The target is the flagellar protein FliJ: MAQKNETLPTLIELAQTRADEAAKALQQITSERNKAQKQLDTLHEYRLDYARRLQEATQSGLSAGSYQNYRQFIATLDTAIVEQGKLITQFDQKIETGRKNWYAEKRRLNSYEALQSRQDMKLAAQQARKDQIASDEISASLYRRLRQQH

The starting design is a 92-residue minibinder: MDEEEDEEDAEELLEELMQLVEEFKERVKKAGNNLEEVMDAIGDFMPEQIELYERMQKKVGKGPKALREWKKVQQPMYKFIIQAIIKAAQSN

The site is a mostly helical surface of FliJ, with aromatic residues such as Tyr46 and Phe73, a polar patch around Ser63 and Ser66, and Glu83, Gln84 and Leu87 toward the other end. The binder meets it with helices 2 and 3. All structures and outcomes here come from computational prediction, and none has been measured.

## Trial 1: Y78D

Q: Binder Tyr78, on helix 3, hydrogen-bonds to target Asn69 and rests against Gln72 and Phe73. How does Y78D alter the interaction?

A: The predicted interaction is essentially unaltered, and the starting design remains the current lead. Aspartate touches only target Gln72, so the tyrosine's other contacts appear dispensable.

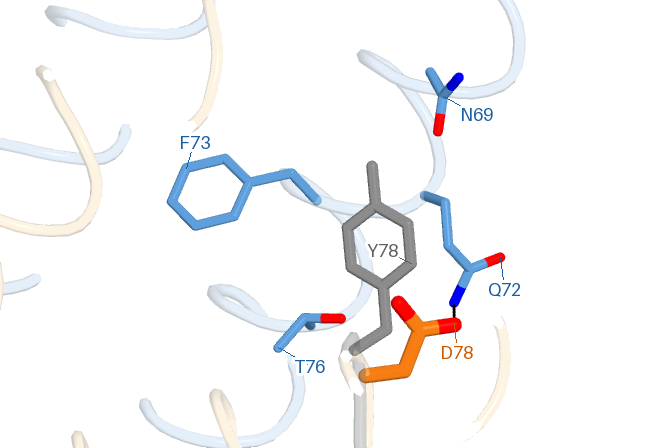
Y78D near target Asn69, Gln72 and Phe73, with the old side chain gray, the new one orange and target residues blue. In every panel, a dashed line is a polar contact in that particular model; a bond that most other predictions lack is treated as absent in the text.

## Trial 2: Q57R, A89S, N92T

Q: Binder Gln57 (helix 2) grazes target Ser63 and Gly65, Ala89 (helix 3) hydrogen-bonds through its backbone to target Gln84, and Asn92 (loop) brushes target Lys35 and Gln39. Are Q57R, A89S and N92T neutral together?

A: Yes, they are predicted to be neutral, and none is kept. Arginine meets target Ser63, serine adds a hydrogen bond to Gln84, and threonine meets Lys35, without evident net benefit.

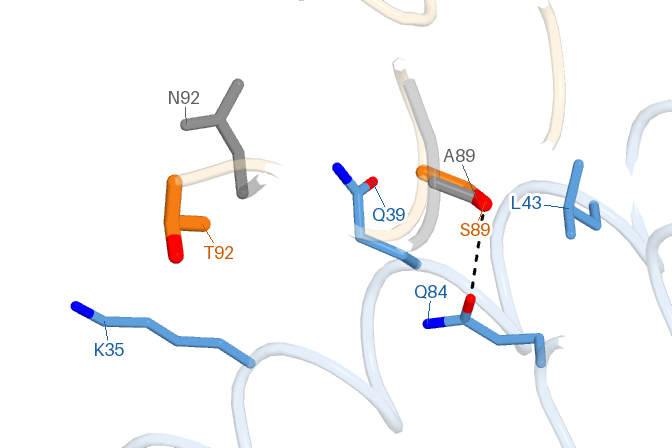
A89S and N92T near target Lys35, Gln39 and Gln84.

## Trial 3: E36H, M39A, I85D

Q: On binder helix 2, Glu36 skims target Tyr46 and Met39 lies against it. On helix 3, Ile85 covers target Ala80. What do E36H, M39A and I85D do to recognition?

A: Predicted recognition suffers greatly, and the changes are dropped. No reliable bound arrangement emerges. Removing two hydrophobic side chains and perhaps burying a charge could explain this, but no single change can be blamed.

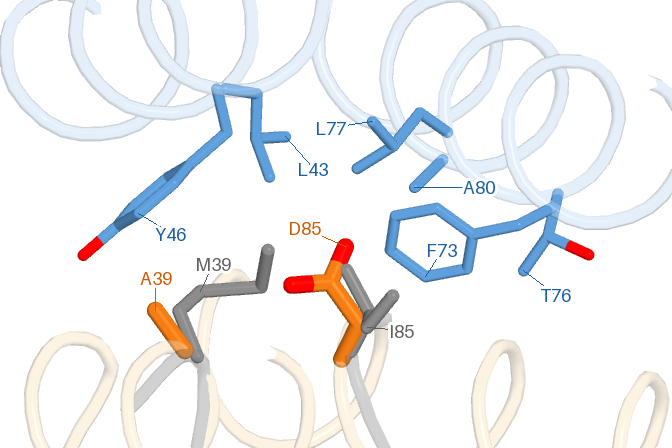
I85D and M39A, overlaid on the earlier pose, near target Leu43, Tyr46 and Ala80.

## Trial 4: D40K, K71Q, Y78F

Q: Binder Asp40 (helix 2) grazes target Tyr46, Lys71 (helix 3) has no stable partner, and Tyr78 engages target Asn69, Gln72 and Phe73. Could D40K, K71Q and Y78F boost binding?

A: Yes, predicted binding improves, and all three enter the current lead. Phenylalanine touches the same three residues without hydrogen bonds, while binder Lys40 and Gln71 make no lasting contact. Binder Gly43 and Glu54 gain hydrogen bonds to target Tyr50 and the Ser63 backbone, respectively, and binder Gln74 loses its bond to target Asn69. A nonpolar ring may suit the neighboring aromatic, though the credit cannot be divided.

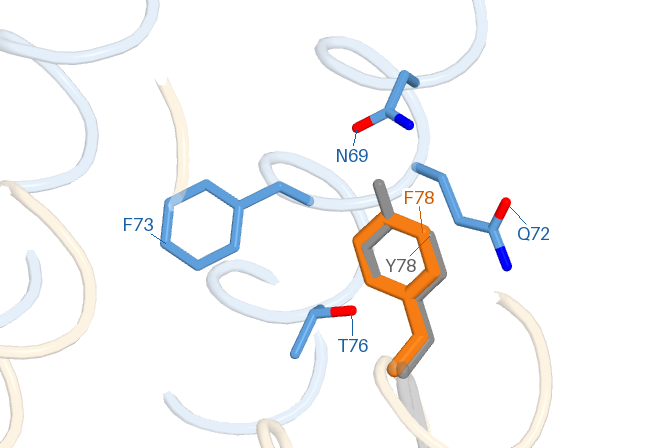
Y78F beside target Asn69, Gln72 and Phe73.

## Trial 5: A89L

Q: Binder Ala89 makes a backbone hydrogen bond to target Gln84. How does A89L affect the interaction?

A: The modelled interaction is diminished, so alanine stays. Leucine reaches target Gln39, Leu43 and Gln84, but the backbone bond disappears. Binder Leu35 also loses target Leu43, and binder Gln90 loses its bond to target Glu83. The extra bulk probably displaces its neighbors.

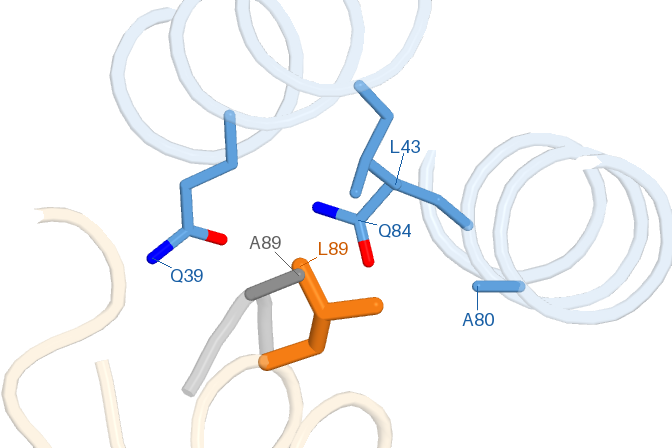
A89L among target Gln39, Leu43 and Gln84.

## Trial 6: N33G, Q57A, A89L

Q: Binder Asn33, in a loop, has no regular target partner, while binder Gln57 and Ala89 hydrogen-bond to target Ser63 and Gln84, respectively. Is combining N33G, Q57A and A89L neutral?

A: No, it is predicted to be detrimental and is discarded. Neither Gly33 nor Ala57 engages the target. Leucine again reaches target Leu43 while binder Leu35 loses it, suggesting the same crowding, although the other changes may contribute.

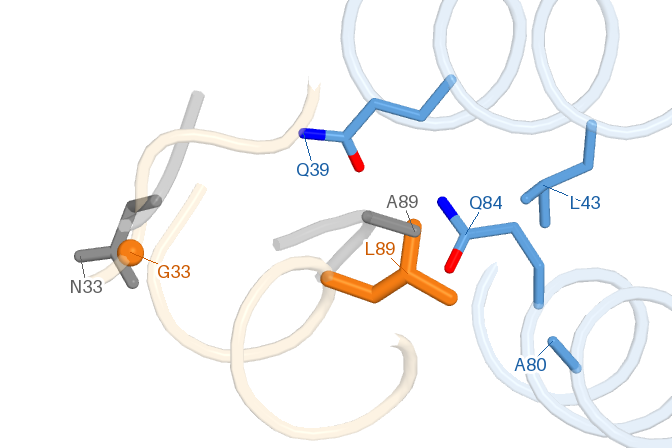
A89L and N33G, with target Gln39, Leu43 and Gln84.

## Trial 7: Q90H

Q: Binder Gln90, on helix 3, hydrogen-bonds to the target's Glu83 backbone and leans on its Leu87. What does Q90H mean for recognition?

A: Predicted recognition looks much the same, and glutamine stays. Histidine contacts target Glu83, Gln84 and Leu87 and hydrogen-bonds to Gln84, so one polar contact plausibly replaces another.

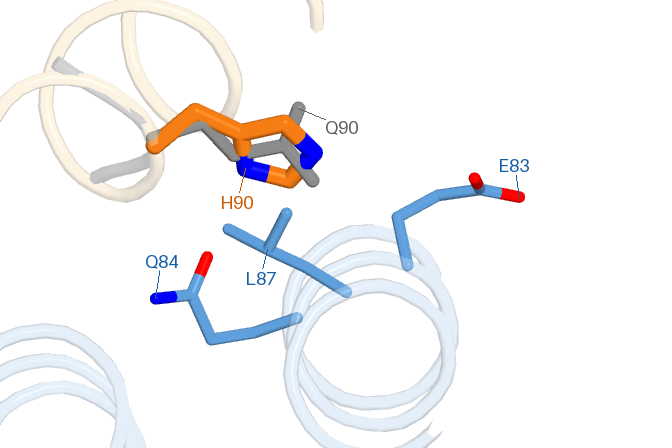
Q90H beside target Glu83, Gln84 and Leu87.

## Trial 8: E54L

Q: Binder Glu54, on helix 2, hydrogen-bonds to target Ser63, including its backbone, and Ser66. Could E54L strengthen binding?

A: No, it is expected to reduce binding and is not kept. Leucine only brushes the two serines. It cannot accept hydrogen bonds as the carboxylate does, which probably explains the loss.

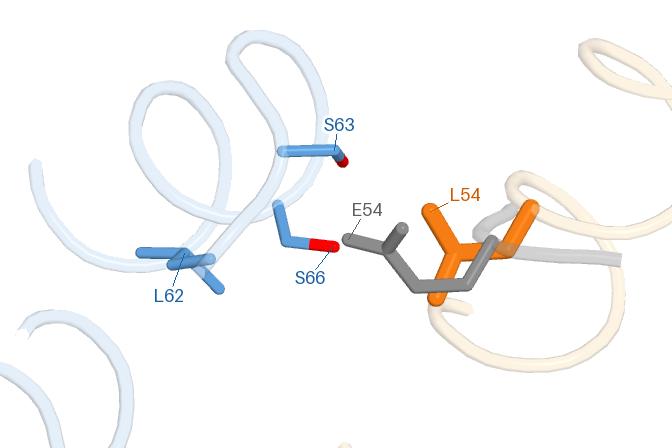
E54L near target Leu62, Ser63 and Ser66.

## Trial 9: G43Q

Q: The backbone of binder Gly43, on helix 2, hydrogen-bonds to target Tyr50 and Arg53. How does G43Q alter the interaction?

A: The computed interaction is about as good, and glycine remains. Glutamine trades those bonds for one to target Asp49, apparently an even exchange.

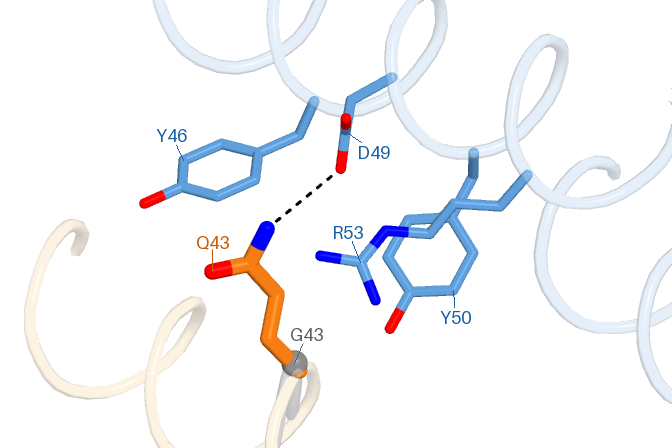
G43Q near target Asp49, Tyr50 and Arg53.

## Trial 10: Q90F

Q: Binder Gln90 still holds the target's Glu83 backbone and touches its Leu87. Is Q90F a neutral change?

A: No, it is predicted to be severely detrimental and is dropped. Phenylalanine touches the same three target residues as histidine but makes no hydrogen bond. The comparison suggests that a ring fits here only if it offers a polar group.

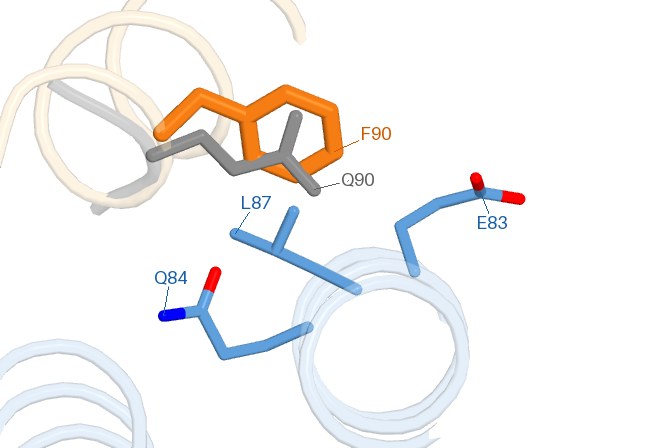
Q90F beside target Glu83, Gln84 and Leu87.

## Trial 11: M46A

Q: Binder Met46, on helix 2, lies against target Tyr50 and Phe73. How does recognition respond to M46A?

A: Predicted recognition improves, and M46A joins the current lead. Alanine retains target Phe73, which binder Phe45 now reaches too. Target Tyr50 gains packing from binder Ile42 and a hydrogen bond to the binder's Met39 backbone. Although a few contacts elsewhere lapse, the smaller side chain seems to let the helix settle against these aromatics.

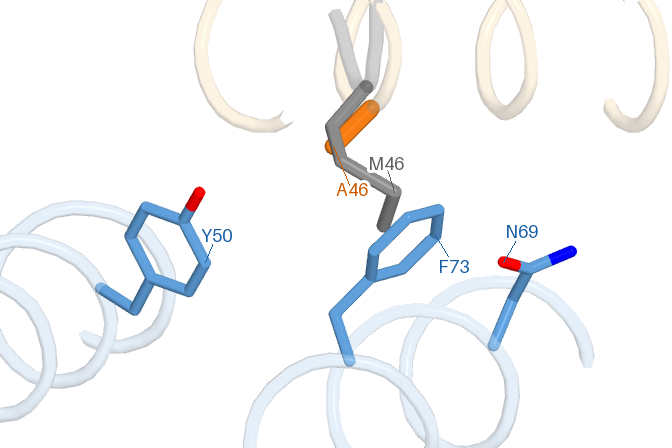
M46A near target Tyr50, Asn69 and Phe73.

## Trial 12: G43E, Q57Y, A89T

Q: Binder Gly43 bonds to target Tyr50 and Arg53, binder Gln57 skims target Ser63 and Gly65, and binder Ala89 bonds to target Gln84. Could G43E, Q57Y and A89T boost binding?

A: No, predicted binding stays level, and none is adopted. Glutamate grazes target Arg53, tyrosine covers Ala64 and Gly65, and threonine meets Lys38 and Gln39. The binder shifts and its Leu35 loses its packing, so gains and losses may cancel.

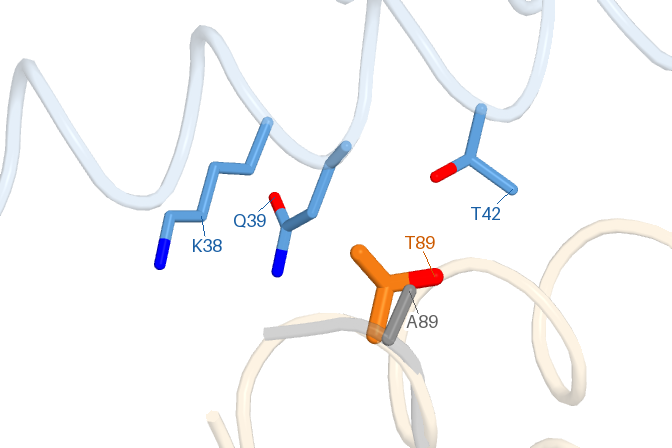
A89T near target Lys38, Gln39 and Thr42, with the old binder overlaid on the new pose.

## Trial 13: M39W, A46S, P47D

Q: Along binder helix 2, Met39 contacts target Tyr46, Tyr50 and Leu77, Ala46 touches target Phe73, and Pro47 brushes target Arg53. How do M39W, A46S and P47D alter the interaction?

A: The predicted interaction is greatly diminished, and the current lead stands. Serine hydrogen-bonds to target Tyr50 and aspartate forms a salt bridge with Arg53, but tryptophan keeps only Tyr46. Binder Ile42 also loses target Tyr50. Disrupted packing may outweigh the polar gains, though no change is isolated.

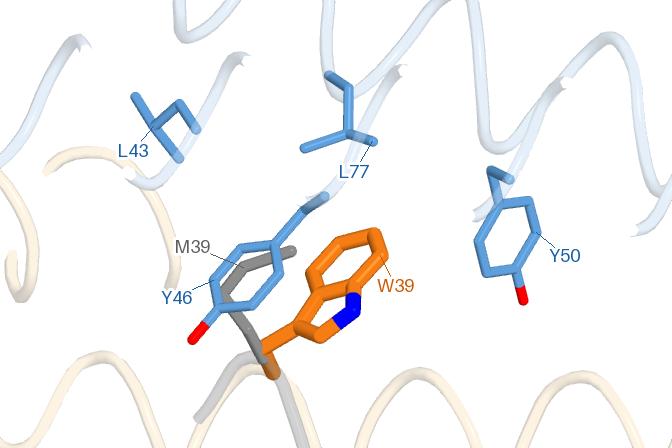
M39W among target Tyr46, Tyr50 and Leu77.

## Trial 14: P47T

Q: Binder Pro47 only just reaches target Arg53. Is P47T neutral for binding?

A: No, it is predicted to be beneficial and enters the current lead. Threonine hydrogen-bonds to target Arg53, and binder Met39 and Lys40 gain packing on target Leu43 and Tyr46, respectively. Some contacts lapse, including binder Ala89's bond to target Gln84. The new hydroxyl may help, as may relieving the helix of a proline.

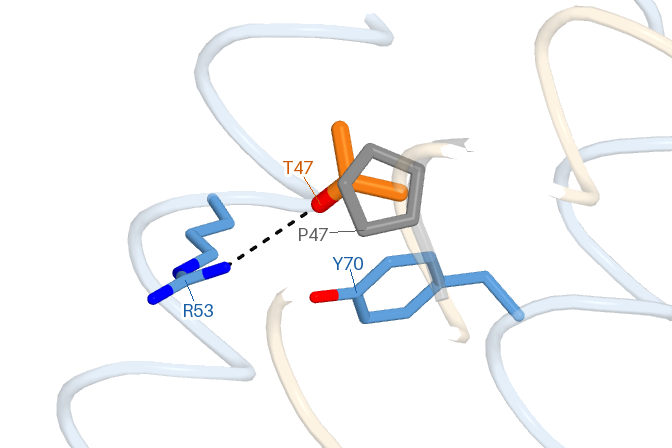
P47T near target Arg53 and Tyr70.

## Trial 15: K62E

Q: Binder Lys62 sits in a loop without a lasting target contact. What does K62E do to recognition?

A: Modelled recognition is essentially unchanged, and lysine stays. Glutamate finds no partner either, which probably explains why reversing the charge matters little.

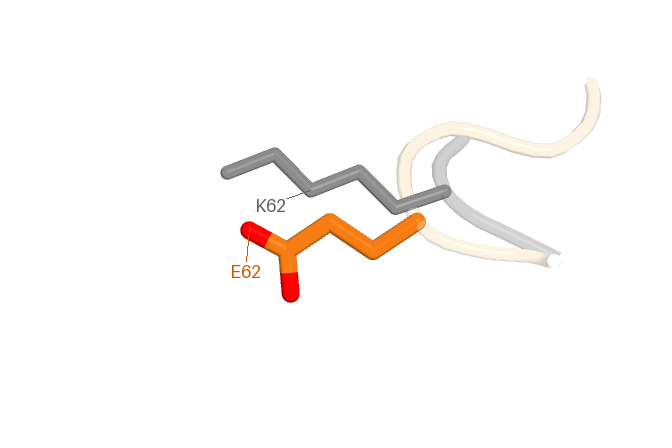
K62E, with no target residue close enough to draw.

## Trial 16: E36L, A46M, A89L

Q: Binder Glu36 hydrogen-bonds to target Tyr46 near the like-charged target Glu45. Binder Ala46 rests on target Tyr70 and Phe73, and binder Ala89 grazes target Gln39 and Gln84. Could E36L, A46M and A89L strengthen binding?

A: No, predicted binding falls sharply, and all are discarded. Binder Leu36 contacts target Tyr46 and binder Leu89 reaches target Gln39 and Leu43, but methionine makes only glancing contacts. Binder Gly43, Asp44 and Phe45 lose their links to target Tyr50, Arg53 and Phe73, respectively. Excess bulk at binder positions 46 and 89 would fit the earlier single changes, while the role of E36L is unresolved.

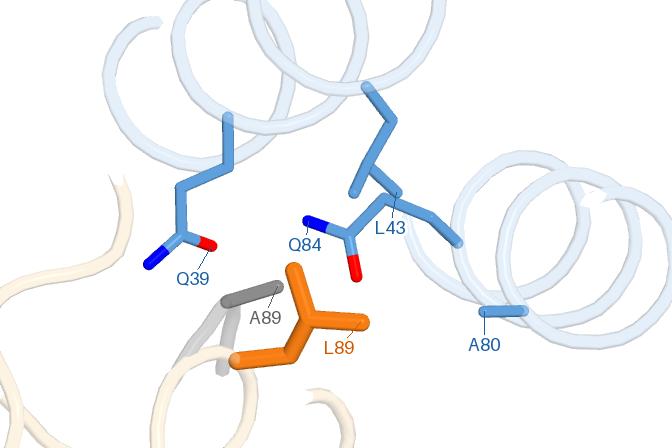
A89L near target Gln39, Leu43 and Gln84.

## What the target wants

The best design comes from trial 14, carries D40K, M46A, P47T, K71Q and Y78F, and is predicted to bind far better than the start: MDEEEDEEDAEELLEELMQLVEEFKERVKKAGNNLEEVMKAIGDFATEQIELYERMQKKVGKGPKALREWQKVQQPMFKFIIQAIIKAAQSN

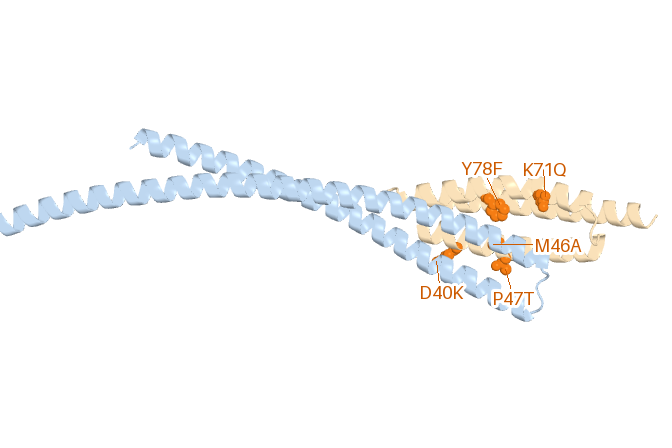
The final complex, with the target pale blue, the binder pale orange and side chains that differ from the start as orange spheres.

The predictions favor hydrophobic packing from binder Leu35, Met39, Ile42, Phe78 and Ile85 across target Leu43, Tyr46, Tyr50, Phe73 and Ala80, although position 78 also tolerates aspartate. They favor a small alanine at binder position 46, facing the target's aromatics, and a compact residue at 89.

Around that core, they favor hydrogen-bonding partners: binder Glu54 for target Ser63 and Ser66, binder Thr47 for target Arg53, and glutamine or histidine at binder position 90 for target Glu83 or Gln84. They disfavor leucine at binder positions 54 and 89, phenylalanine at 90 and methionine at 46. Replacing binder Met39 or Ile85 also looks risky, though that evidence comes only from combined changes.